Researcher: The target is a TerB family tellurite resistance protein from Bacteroidales: MNLDLSYKEKIAILYAIKCMMAADGTVVSQEMDLLNKICSMMHVGQNEFNQALEMQNETAVHILKDMSQDKRNLLAYFLQDMARVDGHIDDRERMYFLKLNEALKFTNLHNI

The starting design is an 85-residue minibinder: MSEEFKKLVKNLQKSAEEALAKLSDPLTEEIIQQFEDILENGIKQLKKAGGDDEEAQNVVWVLQFILTIQKKKLKKRKEEEKKAQ

How does it sit on the target?

Modeller: All the structures and binding effects here are predicted by computation, not measured. The binder leans mainly on helix 3. Its Trp61, Val62, Phe65, Ile66 and Ile69 cover a largely hydrophobic target surface that includes Met21, Met32, Leu35, Phe49 and Leu53, while its Lys72 and Lys73 hydrogen-bond to the target's backbone. Helix 1 contributes Leu20 and Glu17, the latter close to the like charge of target Asp33.

Researcher: Call the best design so far the template, with each mutant built on it. What does the binder mutation Q70L do?

Modeller: Computed binding is about unchanged, so the template stays. On helix 3, leucine rests against target Val27, which glutamine only grazes. Meanwhile, binder Ile66 loses target Met21, and binder Lys72 loses its backbone hydrogen bond. The gain and losses may cancel.

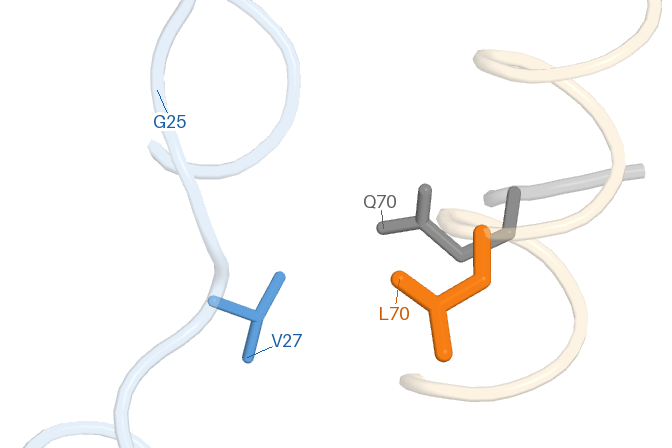
Q70L beside target Gly25 and Val27, with the old side chain gray, the new one orange and target residues blue. Each close-up shows one of several predicted models, with close polar atoms joined by dashes; the text goes by what most predictions agree on, which may be fewer bonds.

Researcher: What about L20Y+F65Y+T68S?

Modeller: This mutant is a poorer predicted binder. In the template, Leu20 touches target Val27 and Met32, Phe65 lies against target Lys18, Leu35, Phe49 and Leu53, and Thr68 also meets that leucine. The mutant cannot be placed reliably. Tyrosine's hydroxyl may suit the greasy surroundings of position 65 badly, but no mutation is isolated.

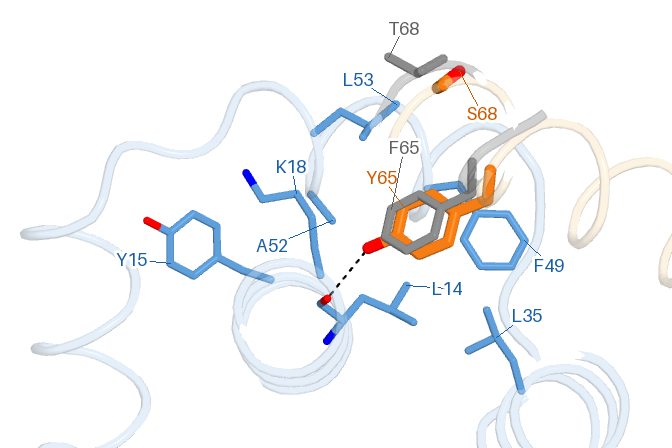
F65Y and T68S near target Lys18, Leu35, Phe49 and Leu53.

Researcher: And I69L?

Modeller: Computed binding goes down. Binder Ile69 fits against target Lys18, Met21 and Ala22, and with leucine there is no dependable bound arrangement. The two are equal in size and similarly hydrophobic, so isoleucine's branch next to the backbone may matter.

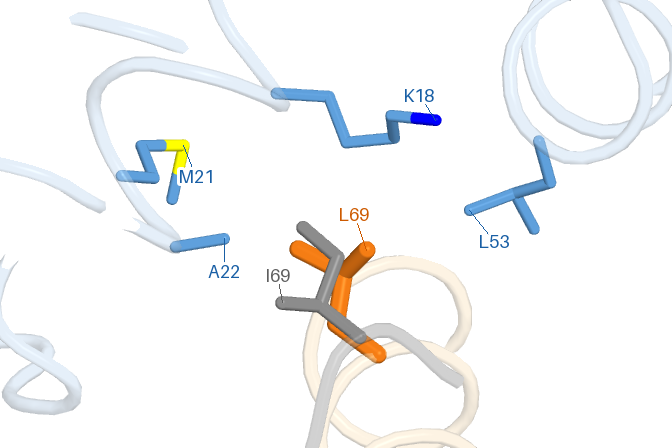
I69L among target Lys18, Met21, Ala22 and Leu53.

Researcher: How does N58Q fare?

Modeller: It is predicted to strengthen binding and becomes the template. Asn58, on binder helix 3, only brushes target Asn36, Ser40 and Val44. Glutamine hydrogen-bonds to target Ser40 and the Asn36 backbone, and nestles against Cys39 and Ser40. Its extra methylene probably brings the amide within reach of this polar patch.

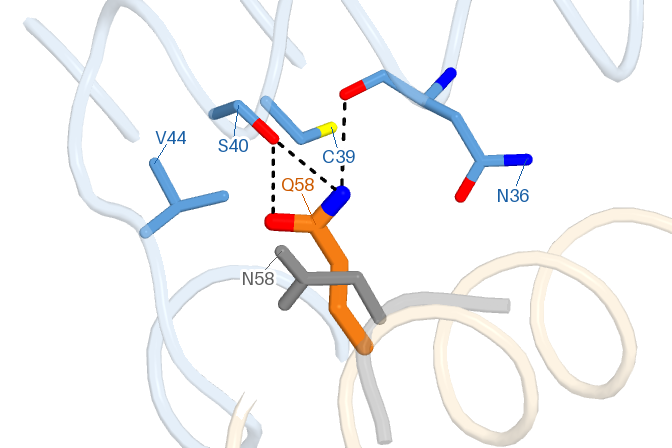
N58Q with target Asn36, Cys39, Ser40 and Val44.

Researcher: What happens with L8A+S24P+Q58H?

Modeller: Computed binding drops. Binder His58 trades glutamine's contacts for a hydrogen bond to the backbone of target Val44. Position 8 on helix 1 has no lasting target contact either way, and proline at loop position 24 loses a faint touch on target Thr26. The lost glutamine network is a plausible cause, though the other mutations could affect the fold.

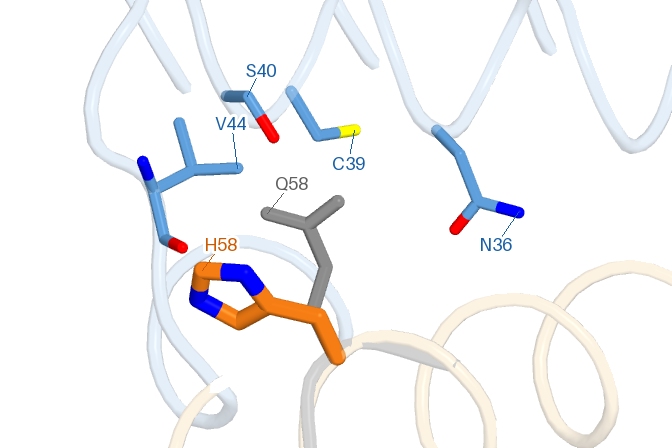
Q58H with target Asn36, Cys39, Ser40 and Val44.

Researcher: What does V59F do?

Modeller: Predicted binding holds level, and the mutation is not kept. On helix 3, valine skims target Asn36, whereas phenylalanine lies against target Met32. Binder Gln58 also gains a hydrogen bond to target Asn36, and binder Ile66 reaches target Val27. The contacts do not explain the lack of benefit.

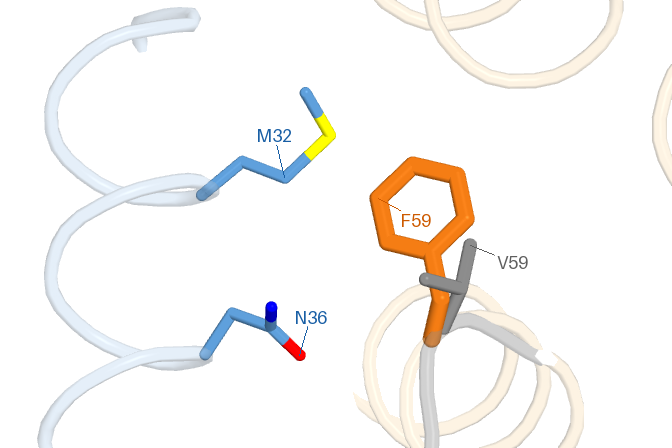
V59F beside target Met32 and Asn36.

Researcher: And Q70L, now that the template has Gln58?

Modeller: Again, computed binding is much the same, and the template stands. Binder Gln70 already rests on target Val27 here, so leucine finds no new partner. Binder Gln58 also stops packing against target Ser40.

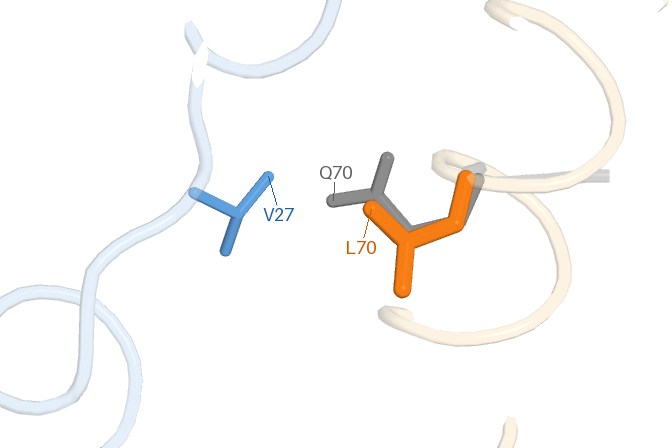
Q70L beside target Val27.

Researcher: What about Q58I+V62P+Q70M?

Modeller: It is a far poorer predicted binder, with no trustworthy placement. Isoleucine cannot make the side-chain hydrogen bonds of binder Gln58, and methionine replaces the glutamine at target Val27. Binder Val62 normally meets target Leu35, Asn36 and Phe49. Proline, lacking a backbone NH, could distort helix 3 there, although the effects cannot be separated.

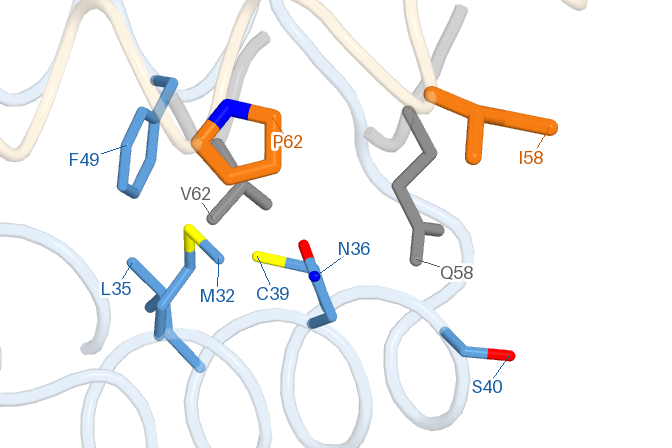
V62P and Q58I near target Leu35, Asn36, Ser40 and Phe49.

Researcher: How does F65L fare?

Modeller: Computed binding falls sharply, and the model settles on no clear complex. Leucine is still hydrophobic, which suggests that spanning target Lys18, Leu35, Phe49 and Leu53 takes the size and flat shape of the phenyl ring.

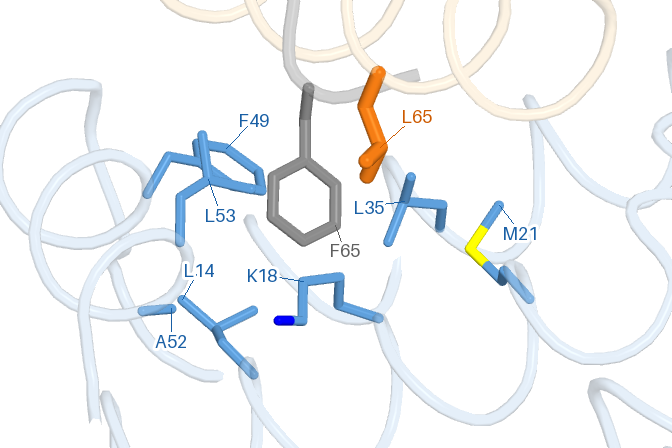
F65L among target Lys18, Leu35, Phe49 and Leu53.

Researcher: And L63Y+F65L+K73L?

Modeller: This is predicted to weaken binding greatly, leaving the docking uncertain. In the template, Leu63 touches target Met32, while Lys73 meets target Ala22 and hydrogen-bonds to the Met21 backbone. F65L alone causes a large drop, so little can be inferred about its companions.

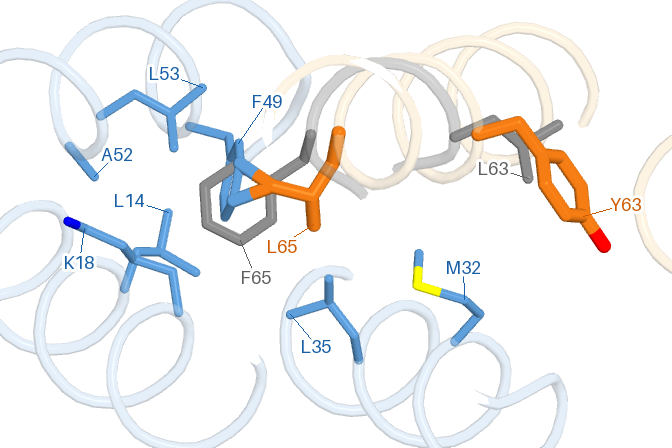
F65L and L63Y near target Met32, Leu35, Phe49 and Leu53.

Researcher: What comes of V62D+F65E+K73Y?

Modeller: Computed binding goes far down, and no reliable arrangement emerges. Binder Val62 and Phe65 both cover target Leu35 and Phe49. Burying carboxylates there would mean shedding their water with little compensation, a likely penalty. Any effect of replacing binder Lys73 is hidden in the combination.

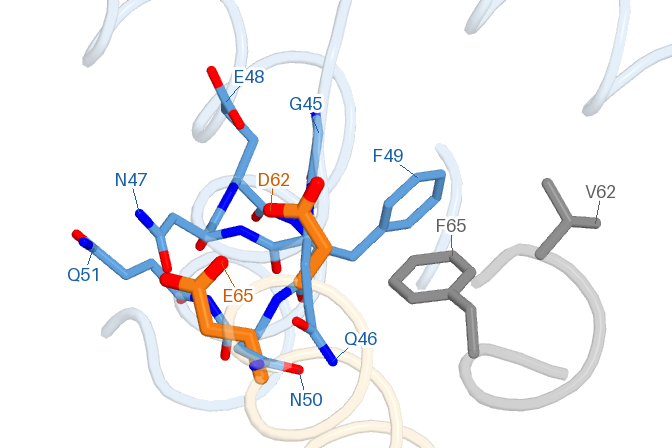
F65E and V62D, with the mutant laid onto the template's pose, near target Gly45, Gln46 and Phe49.

Researcher: What about Q13A+Q45K+V59F?

Modeller: This mutant is a far better predicted binder, and all three mutations enter the template. On helix 1, Gln13 only grazes target Met32, whereas Ala13 sits against target Ser29. Binder Glu17 leaves target Asp33 and hydrogen-bonds to the backbone of target Val28. Binder Phe59 covers target Met32 and Asn36, and binder Val9 also reaches that methionine. Position 45, on helix 2, stays off the interface.

The small alanine may let helix 1 settle better and ease charge repulsion. V59F alone is neutral, so at least one other mutation is needed, but their shares are unknown.

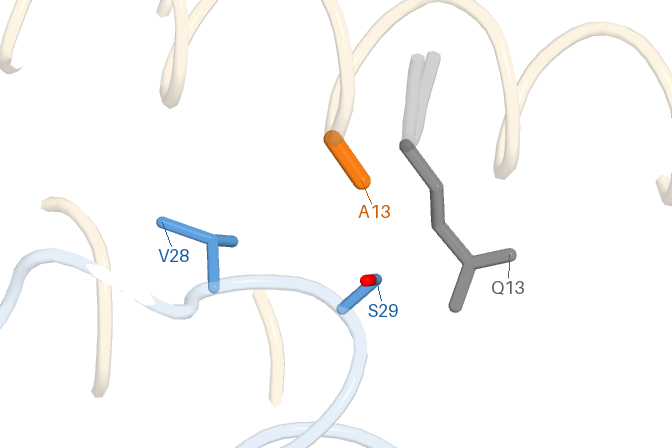
Q13A beside target Val28 and Ser29, with the old binder laid onto the new pose.

Researcher: How does A13F+F59Y+I66R fare?

Modeller: Computed binding goes down steeply. Binder Ile66 fits among target Met21, Val28, Glu31, Met32 and Leu35. Arginine forms a salt bridge with that glutamate but gives up the valine and leucine. Binder Tyr59 adds a hydrogen bond to target Asp33, binder Phe13 swaps target Ser29 for Val27 and Met32, and binder Glu17 loses target Val28. The new polar bonds apparently cannot repay the disturbed packing.

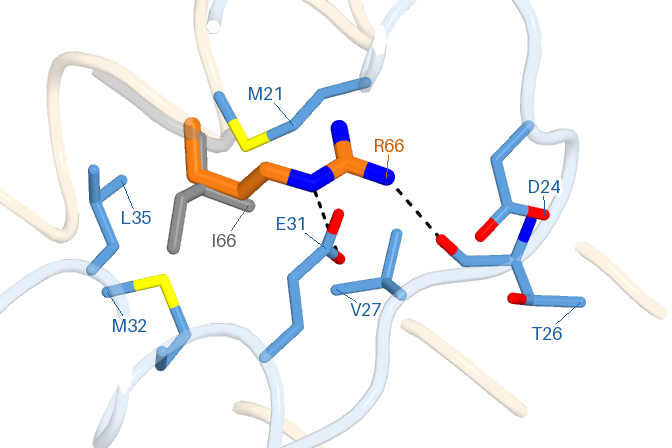
I66R among target Met21, Thr26, Val27, Glu31 and Met32.

Researcher: And Q58F+F59L+W61Q?

Modeller: The result is a much poorer predicted binder. Its Phe58 touches target Ser40 without glutamine's hydrogen bonds, and its Leu59 hardly reaches target Met32 and Asn36. Its Gln61 keeps tryptophan's contacts with target Gly45 and Phe49 but loses Gln46. Each mutation thins the contacts of this stretch of helix 3, so all may contribute.

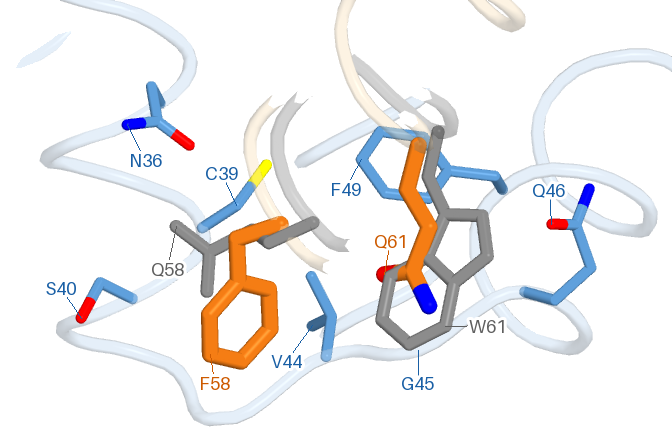
W61Q and Q58F near target Asn36, Ser40, Gln46 and Phe49.

Researcher: What does E79A do?

Modeller: It leaves computed binding essentially where it is and is not carried forward. Position 79 lies toward the far end of helix 3, where neither side chain steadily touches the target.

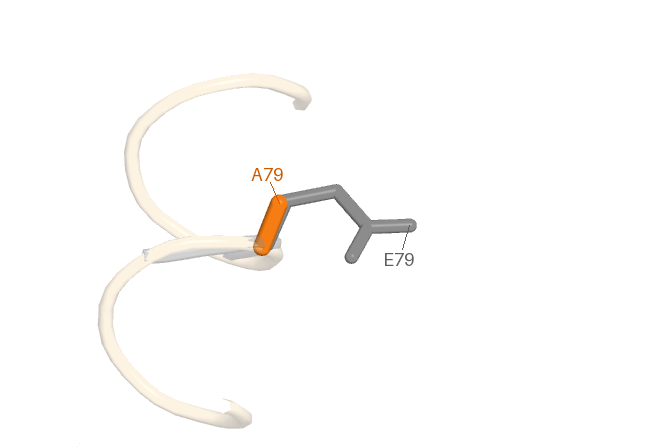
E79A, with no target residue close enough to draw.

Researcher: What about F59N+I66V+K72S?

Modeller: It is predicted to weaken binding severely, and the binder shifts on the target. Binder Asn59 loses target Met32, while the shorter Val66 retains only that methionine among isoleucine's partners. Binder Ser72 gives up the salt bridge that lysine now makes with target Glu54. Helix 1 loses its newer contacts too. Smaller side chains probably leave the interface underfilled, though none can be singled out.

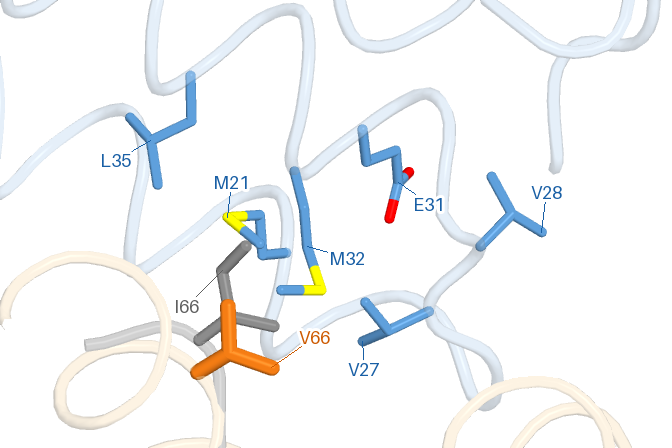
I66V among target Met21, Val28, Glu31, Met32 and Leu35.

Researcher: What happens with E40N+F59L+I69V?

Modeller: Computed binding goes down a long way. Binder Leu59 scarcely meets target Met32 and Asn36, and binder Val69 loses target Lys18. Binder Glu17 returns to the like charge of target Asp33, while position 40 on helix 2 remains out of contact. Reduced packing at 59, 69 or both is the likelier explanation.

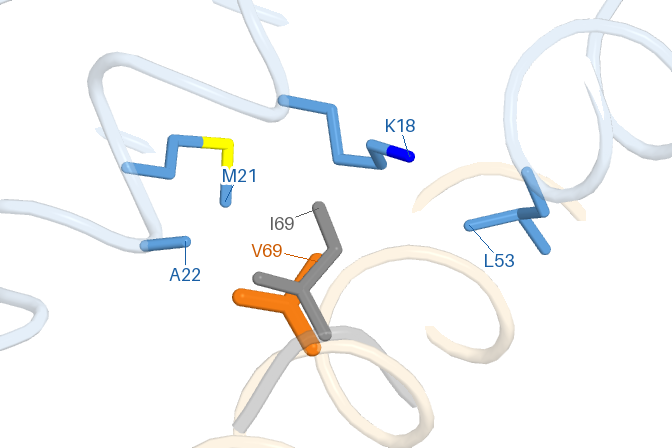
I69V among target Lys18, Met21, Ala22 and Leu53.

Researcher: And N11D+L63M+I69T?

Modeller: Computed binding goes up, making this mutant the template. Binder Met63 keeps leucine's contact with target Met32 and adds Val28. Binder Thr69, branched next to the backbone like isoleucine, still meets target Lys18, Met21 and Ala22. Binder Phe65 gains target Leu14 and Met21, although binder Val9 leaves target Met32. Position 11 on helix 1 has no stable target contact. Methionine's flexible reach may help, but the credit belongs to the combination.

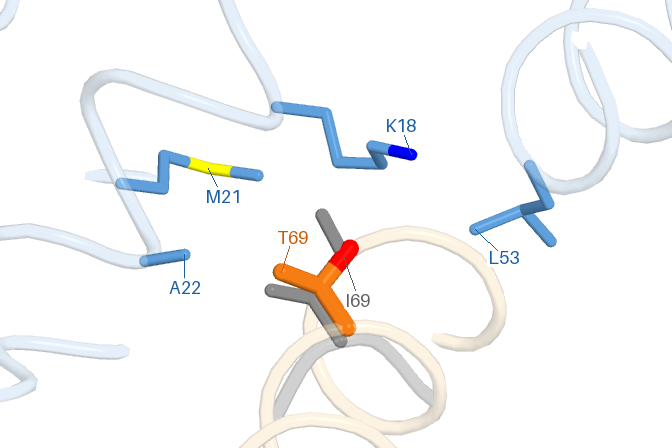
I69T among target Lys18, Met21, Ala22 and Leu53.

Researcher: How does M63D fare?

Modeller: It makes a far poorer predicted binder. Aspartate still touches target Met32 but not Val28. Binder Phe59 also loses target Met32, and binder Gln58 loses target Cys39. A short, charged side chain probably sits badly on this nonpolar patch and unsettles its neighbours.

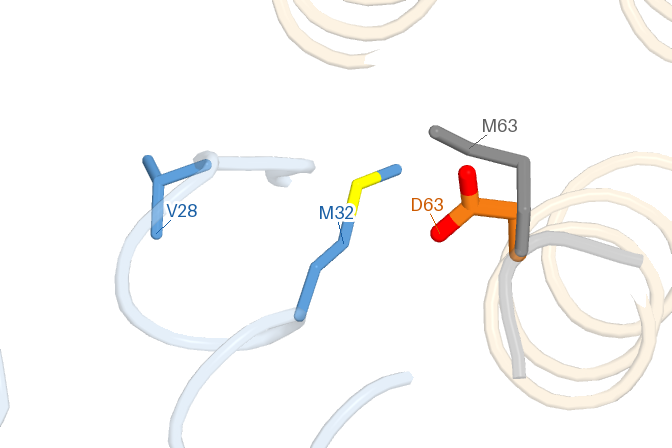
M63D beside target Val28 and Met32.

Researcher: Which design is best overall?

Modeller: The one carrying N11D+Q13A+Q45K+N58Q+V59F+L63M+I69T. It is a far better predicted binder than the start, with a confidently modelled interface. Its sequence is: MSEEFKKLVKDLAKSAEEALAKLSDPLTEEIIQQFEDILENGIKKLKKAGGDDEEAQQFVWVMQFILTTQKKKLKKRKEEEKKAQ

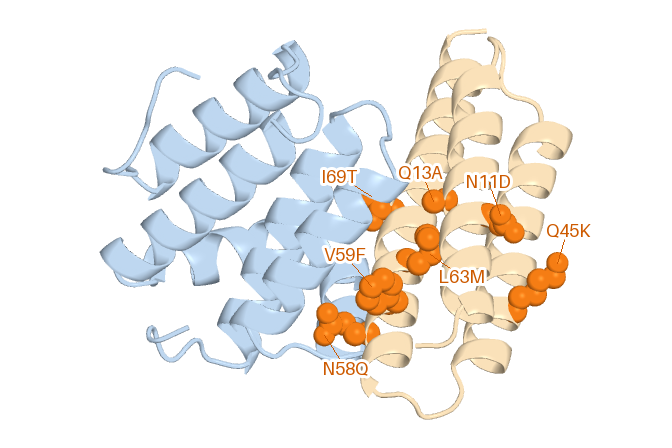
The whole final complex, with the target pale blue, the binder pale orange and side chains that differ from the start as orange spheres.

Researcher: What does this target want from a binder?

Modeller: The predictions favor a closely fitted hydrophobic face on helix 3. Binder Phe65 is central, and Trp61, Val62 and Ile66 complete that face, though the evidence for those three comes from combined mutations. Methionine or leucine suits position 63, over target Met32. Isoleucine or threonine suits 69, both reaching target Lys18.

Around this core, they favor binder Gln58, long enough to hydrogen-bond with target Asn36 and Ser40. The best design also keeps Lys72 opposite target Glu54. A small Ala13 and an aromatic Phe59 are favored as part of a combination that brings helix 1 against target Val28 and Ser29. Leucine at 70 and alanine at 79 offer no predicted gain.

The clearest things to avoid are leucine at 65 or 69 and aspartate at 63. Combined mutants also argue against proline or charge within the hydrophobic face, bulk at 13, and smaller side chains at 59 and 66.